# Reading a Nanobody Interface on a Fibrobacter Protein

The starting design was a 123-residue nanobody, modelled against a largely acidic face of a zinc/iron-chelating domain-containing protein from Fibrobacter. All structures and binding effects described here were computed, not measured.

Target: MESYREYFPTKAFRVAEMRLATLLRAERDRLDAIAASLGRESAIGPDNLLEELPRIKDFTREYHRLFSEYLEAVLPQQPRPIQCRPACGNCCHHYPMSVEPFELVTLYCDLRGRNDLLDIMEACQVRSSLFSKFFETRRAEGGVPDQMDLDDYAEDKALHDYFSAWNPCPFSDKKGDCTVYPLRPVSCRMYFSETDPKFCTPEHLQTPENDSYIVYLPDSIEDAVYGISEHYALLDLPESYFGGLLAVNRFEGLIGENRE

Starting design: DVQLVESGGGLVQAGGSLRLSCAASGFVFKFYDMYWGRQAPGKGREWVSGIRPGDGSTYYASSVKGRFTISRDNAKNTLYLQMNNLKPEDTALYYCATRRSRRVPGSERKVYWGQGTQVTVSS

Computed backbone of the complex, before any changes:
């Protein structure tokens, strides 16, 4: 069952879509040129990551800003106002996927200056290991009913198991606020509820008391983002949030702290 | 907009062959997993076969493995299903499908379906 909402291409929507498309095309053109000059398919690798960081960070911040404007164009079209409030962290108990490499790199740069970096990395490791255990258990069960893609099926089940285990996000503070709120990946910004958020739990998510939904980007914009993310393939980053941050940590020496 | 248009269905005797095609538009075809599904009369829709973009890895339901072959032509934005040694139980409306690449936990990935093409296998 899809928790997907339809929206109408109002003038505000078209403007927001156009601004996203313009930003993404400019970045794609820049990365294509870098890849061409290096004679390879991917622009970003360990060899030039440090040099590219300022542009990656600027692009990511602008991408997130324009996503917020897109939401402002889409959410008023919904039949009821959202009930999500500050410090509600219920949807943050999901295991975030489809986190882009430029988002991971940008966020990691912010984290490496924090006093609690090691604690955060340990918490990410715990969550990543837990998800991996759920995935392997589901994959080993088999029982995929004539499904062609066992790994996709096992991943869906593991994502559900993870949410049911109800682990707080490593970036949730004691008040329930996100300590990296301005740098949250788009995947963390897509959840909304028209009902009381207390129903955004494993017990109620699929029940009539809950009317929550996901706001997706237009397909053409998602394709453009995918094309940009392919330029980071040489970093070999997983698409998951916590696993991705752990993988970016492998490049800490390249990013500068240990260069002396 | 995503558009998927199937063709190549028809009436065929048991043991015969058909080749289905799916013309895709409205998205960057080479980035997407592509699938064939089918729905027999009075039954639910089931997945038949899938093919990944990059390495082109293929997957088949056990009921069709060895008889059906999925393939894609990224230059023509076209998906194919070669169906050999057809059986009456293969009678169904056959659909081309793809899924949105972004995975958002708590929701199934959005599936885009074609209109379908009818395959009827007589004994």

The binder's CDR3 made most of the contacts, setting arginines against target carboxylates and Val104 and Pro105 against a more hydrophobic patch. CDR1 lay along the target helix bearing Asp223 and Tyr226, while CDR2 and nearby framework met the target loop from Asp146 to Asp149.

Residues are numbered sequentially along each chain, not by an antibody scheme. Each variant was built from, and compared with, the best design so far, called the template.

## The basic side chains of CDR3 and the flanking loops

Benchmarked against the template, the R103F variant ranked lower for predicted binding. Binder Arg103 had formed salt bridges with target Asp152, Glu155 and Asp156, packed against Met97 and Leu159, and hydrogen-bonded to Ser98 through its backbone. The variant could not be placed reliably, but a neutral ring was presumably a poor partner for that acidic cluster.

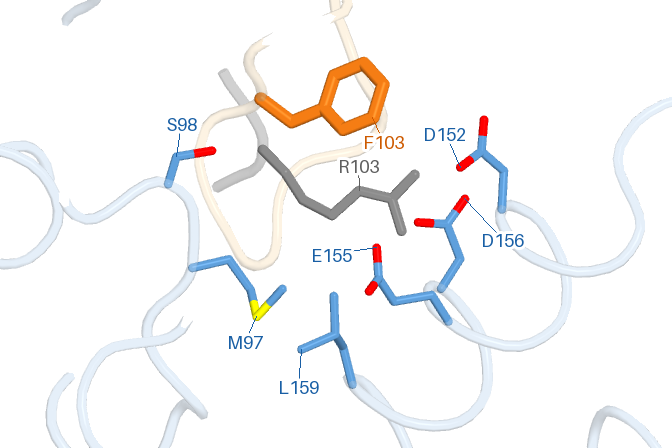
R103F laid onto the template's pose near target Asp152, Glu155 and Asp156, with the old side chain gray, the new one orange and target residues blue. In every panel, a dashed line is a polar contact in that particular model; the text counts only contacts that most of the models share.

In the variant combining F31Y and R100W, the modelled interaction was weakened. Binder Phe31 had rested on target Tyr226 and Glu230. Binder Arg100 had packed against target Tyr216, hydrogen-bonded to the Leu217 backbone and paired with Asp219. No dependable pose emerged. Losing the charge pair was a plausible cost, although this variant alone could not separate the replacements.

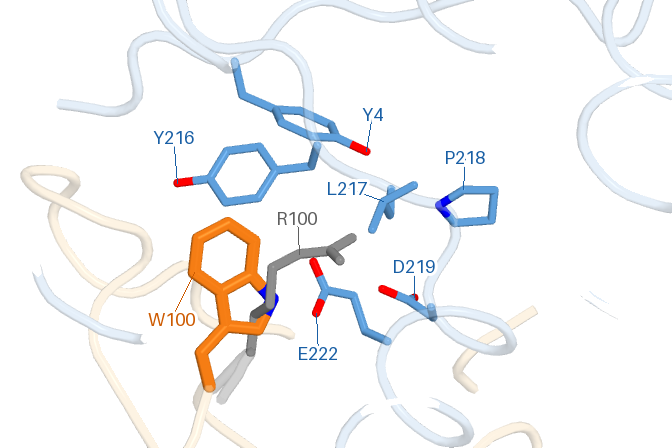
R100W overlaid on the template's pose, near target Tyr216, Leu217 and Asp219.

K110N yielded a binder expected to grip the target less firmly than the template did. Binder Lys110 had lain against target Tyr4. Asparagine, shorter and uncharged, may have been less suited to that ring and its acidic neighbours, though its placement was uncertain.

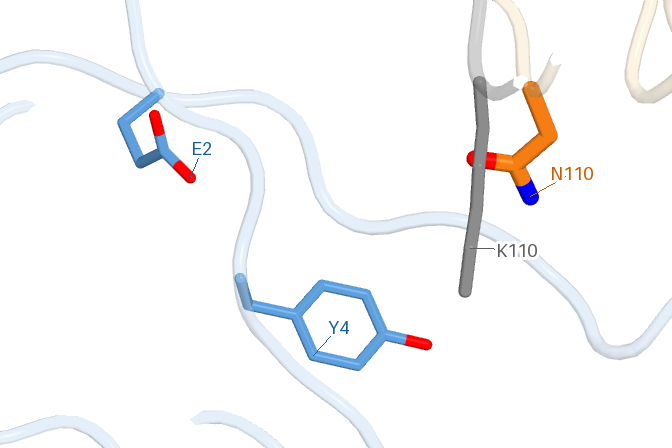
K110N beside target Glu2 and Tyr4.

For Y59F together with K110Y, the computed binding outlook was likely negative. Binder Tyr59, in CDR2, had packed against target Met148 and now lost its hydroxyl, while position 110 again lost its charge. Both replacements of Lys110 fitted a preference for a flexible cation, but with paired changes and no trustworthy pose, the cause stayed open.

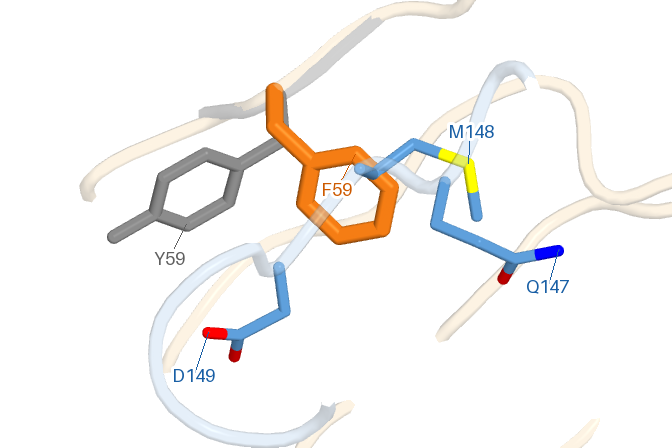
Y59F superposed on the template's pose, with target Gln147, Met148 and Asp149.

Per the model, binding moved downward after F31S and S107P. Serine removed the binder ring that had met target Tyr226 and Glu230. Proline constrained CDR3 where Ser107 had only grazed target Ile214 and Tyr216. Lost packing or an altered loop could each have been responsible, and the complex was too uncertain to tell.

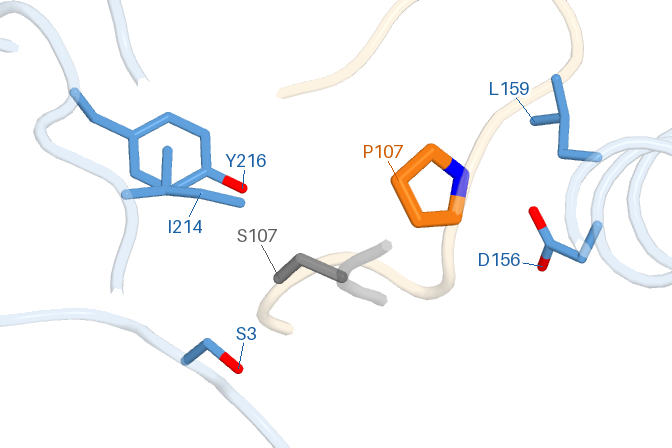
S107P set onto the template's pose, near target Ile214 and Tyr216.

With F27L and R103P in place, the target was predicted to be engaged less well than by the template. Binder Phe27 had scarcely reached target Asp223, whereas Arg103 had been extensively engaged. No reliable geometry was obtained, but proline offers neither a positive charge nor a backbone NH, and the result echoed R103F. The starting design remained the template.

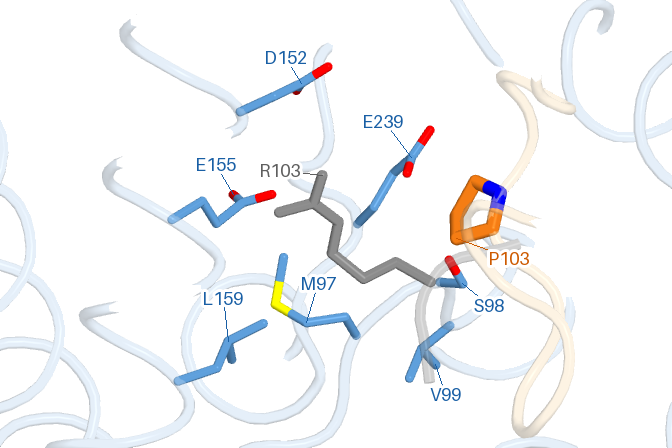
R103P laid onto the template's pose, among target Met97, Ser98, Asp152 and Glu155.

## CDR1 at target Asp223, and the middle of CDR3

Set against the template, the variant carrying V28T and S107V ranked higher for predicted binding. Binder Thr28 kept valine's backbone hydrogen bond to target Asp223 and added one from its hydroxyl, giving the carboxylate a polar partner of similar shape. Binder Val107 packed against target Ile214, which serine had only brushed. Both changes made chemical sense, so neither could take sole credit. The pair was carried forward in the new template.

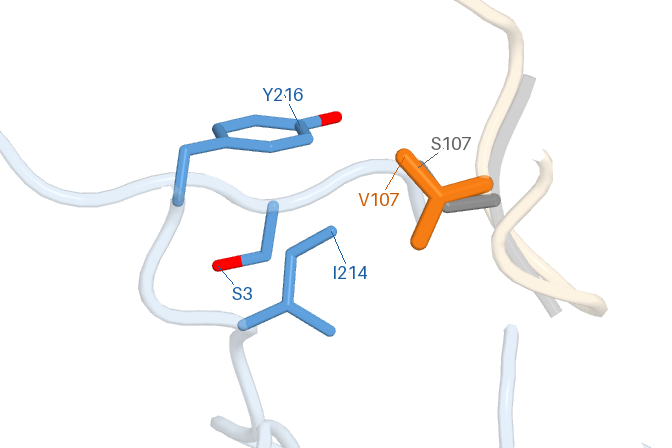
S107V with target Ser3, Ile214 and Tyr216.

In the variant with R100N and P105F, the computed interaction was weakened. Binder Asn100 touched target Tyr216 but lacked the salt bridge to Asp219. Binder Phe105 packed against target His94, Pro96 and Tyr191, yet gave up proline's contact with Leu159 and its backbone hydrogen bond to Tyr191. Binder Val104 also lost its contact with Tyr191, suggesting that the new packing came at the expense of the loop's fit.

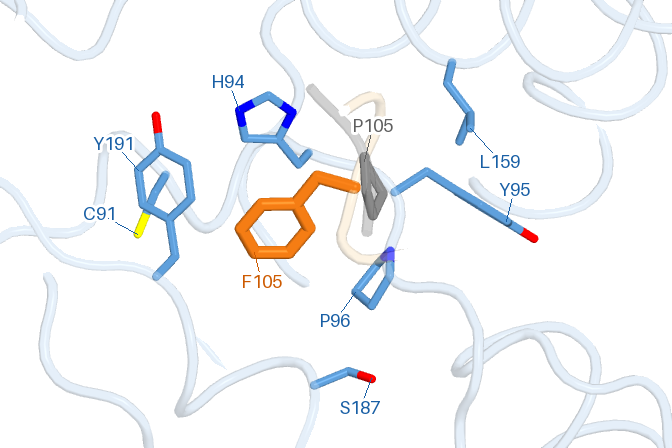
P105F among target His94, Pro96, Leu159 and Tyr191.

T28K produced a binder predicted to hold the target far less firmly. Binder Thr28 had hydrogen-bonded to target Asp223 through both backbone and side chain, and the lysine variant found no convincing pose. An opposite charge was evidently not enough: the site probably favored a short, branched residue.

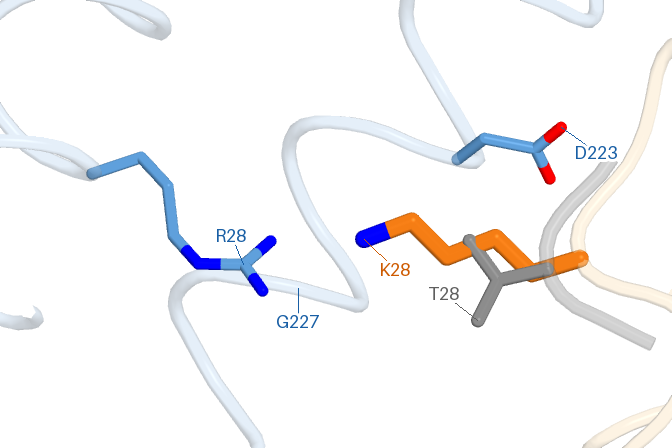
Binder replacement T28K near target Arg28, Asp223 and Gly227.

The predicted binding outlook for R102D was strongly negative. Binder Arg102 had formed salt bridges with target Glu100 and Glu222, hydrogen-bonded to Ser187 and the Ser98 backbone, and packed against Met190. The variant's pose was unresolved, but aspartate would probably have fallen short of those partners and been repelled by the glutamates.

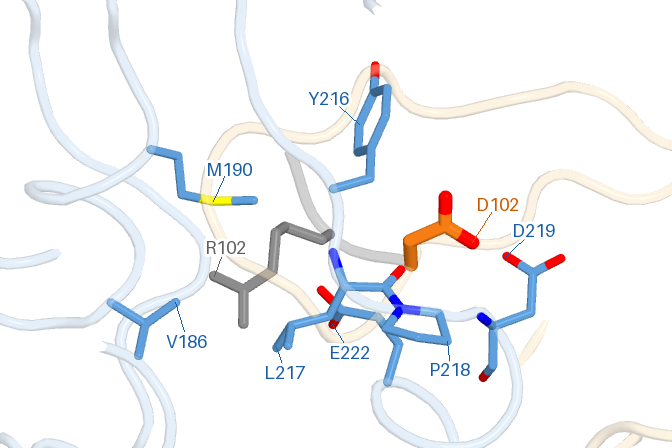
R102D overlaid on the template's pose, near target Met190, Asp219 and Glu222.

After E108Y, modelled binding moved downward. Binder Glu108 had made only glancing contact with target Tyr216. Tyr108 packed against target Asp156 and formed a backbone hydrogen bond to Tyr4, but binder Arg103 lost a hydrogen bond to the backbone of target Asp152. The added contacts may have disturbed a more valuable one, though they did not clearly explain the result.

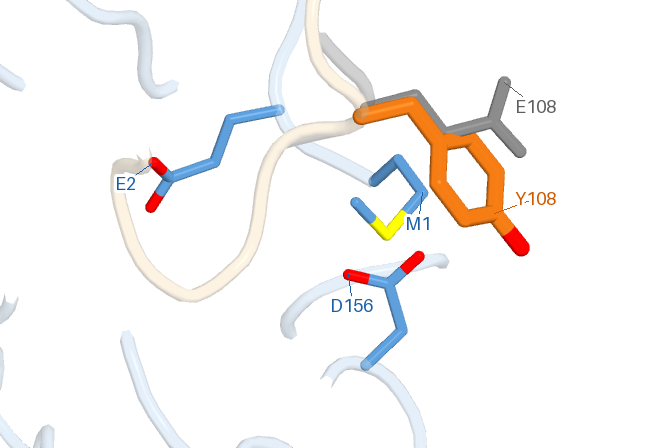
E108Y with target Met1, Glu2 and Asp156.

## Around the helix bearing target Tyr226

With S101R in place, the target was predicted to be engaged better than by the template. Binder Ser101, in CDR3, had touched target Tyr226. Arginine kept that contact and added salt bridges to Glu230 and Glu239. Binder Arg102 gained a backbone hydrogen bond to target Tyr226, while Arg103 lost the same bond as in E108Y, so that loss alone was not decisive. Either the charge or the longer side chain against Tyr226 could have helped. This variant became the template.

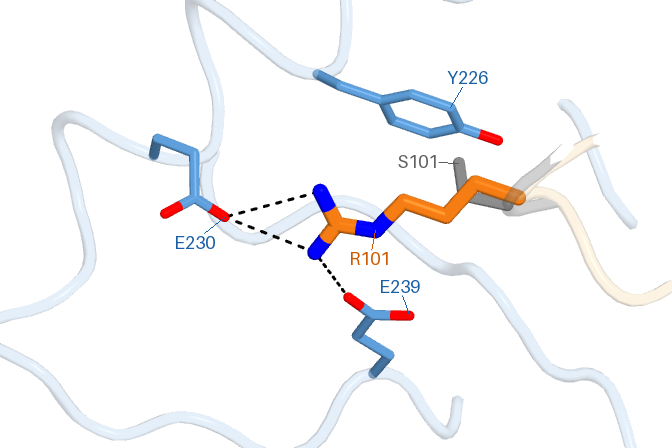
S101R beside target Tyr226, Glu230 and Glu239.

Compared with that template, the F27D variant ranked lower for computed binding. Binder Phe27 had hardly touched target Asp223, and aspartate made no lasting contact. Nearby, however, binder Thr28 lost its backbone hydrogen bond to Asp223, Tyr32 left target Tyr226, and binder Asp1 approached the like-charged target Asp219. Phenylalanine may therefore have supported the shape of CDR1.

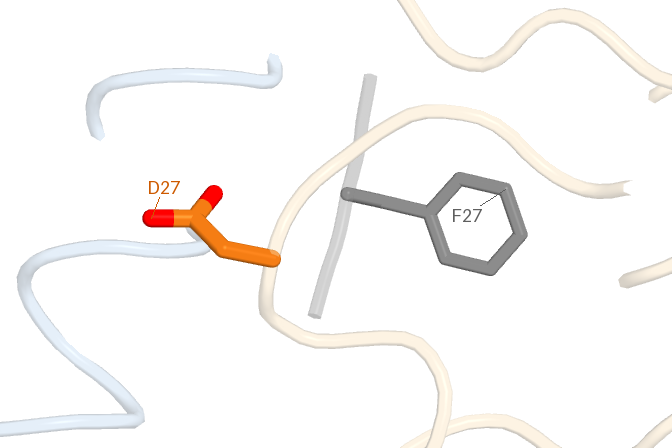
F27D with the old binder laid onto the new pose, and no target residue close enough to be drawn.

In the F31Y variant, the predicted interaction was about preserved. Either ring at binder position 31 packed against target Tyr226, Gly227 and Glu230, so the hydroxyl seemed to add little, and the template kept phenylalanine. Although obtained on a later template, this result pointed to R100W as the likelier liability in the earlier pairing.

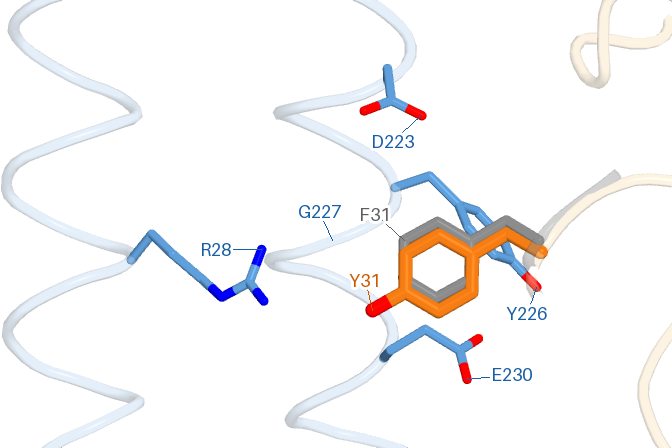
F31Y against target Tyr226, Gly227 and Glu230.

Y32H with V104I gave a binder expected to grip about as firmly as the template. Binder His32 retained the hydrogen bond to target Asp223 but not the packing against Tyr226. Binder Ile104 kept valine's contacts with target Tyr191, Ile214 and Tyr216 and also reached Ser187 and Met190. The replacements may have been individually neutral or may have offset each other. Neither was retained.

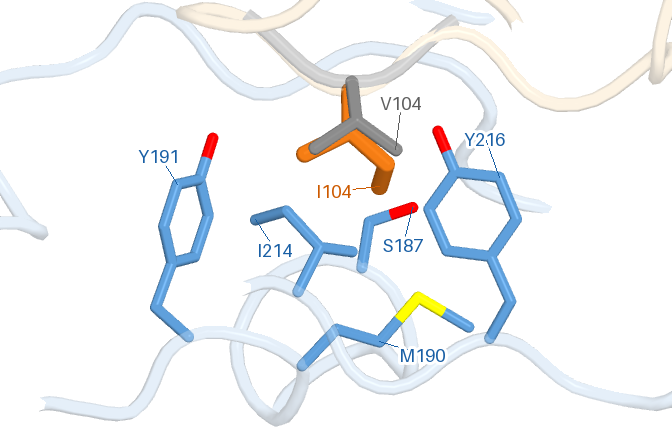
V104I among target Ser187, Met190, Tyr191, Ile214 and Tyr216.

For Y35F combined with R101L, the modelled binding outlook was likely positive, and both were carried forward. Binder position 35 made no stable target contact with either ring. Binder Leu101 stayed against target Tyr226 without arginine's salt bridges, while binder Lys110 gained a salt bridge to target Glu6 and Val107 reached target Tyr4. Since arginine and leucine both offer more nonpolar surface than serine, packing against Tyr226 may have mattered more than charge. Any contribution from Y35F could not be separated out.

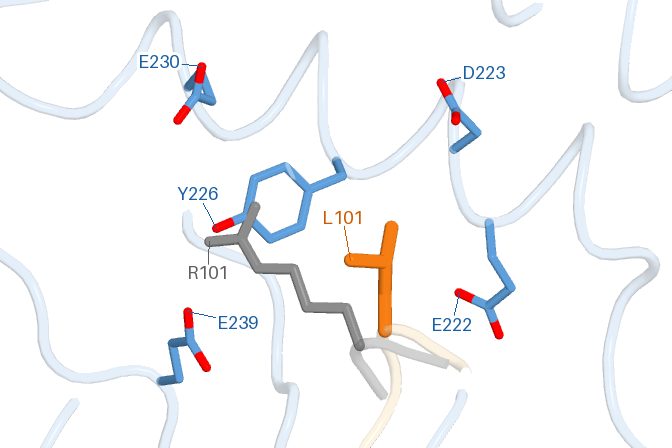
R101L near target Tyr226, Glu230 and Glu239.

## The whole interface

That last variant was the best overall, ranking far above the starting design for predicted binding, with a confidently modelled interface. It differed from the start by V28T, Y35F, S101L and S107V.

Final design: DVQLVESGGGLVQAGGSLRLSCAASGFTFKFYDMFWGRQAPGKGREWVSGIRPGDGSTYYASSVKGRFTISRDNAKNTLYLQMNNLKPEDTALYYCATRRLRRVPGVERKVYWGQGTQVTVSS

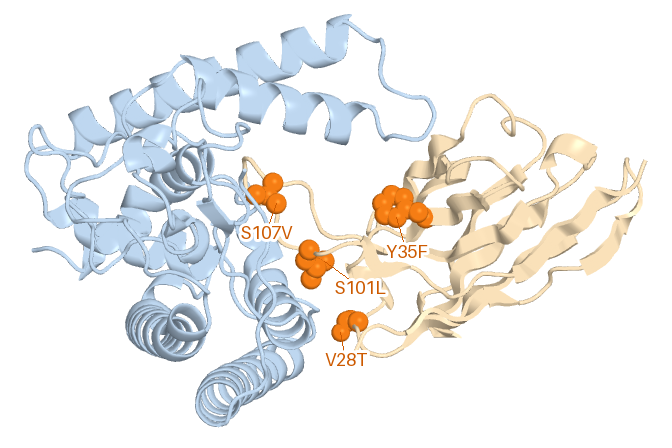
The final complex, with the target pale blue, the binder pale orange and side chains that differ from the start shown as orange spheres.

The predictions favored a binder anchored by Arg102 and Arg103, the first facing target Glu100 and Glu222 and the second facing target Asp152, Glu155 and Asp156. They also favored keeping binder Lys110 and, on evidence from paired replacements, Arg100 and Pro105. Around this basic core, the preferred designs had aliphatic side chains at binder positions 101, 104 and 107, against target Tyr226, Tyr191 and Ile214 respectively. In CDR1 they had phenylalanine at 27, an aromatic ring at 31, and hydrogen-bond partners for target Asp223 in a compact Thr28 and a tyrosine or histidine at 32.

The changes most strongly disfavored were charge reversal at binder position 102 and lysine at 28. The predictions also argued against removing the charge at 103, placing an acid at 27, or adding a bulky ring at 108, even though that ring brought new contacts.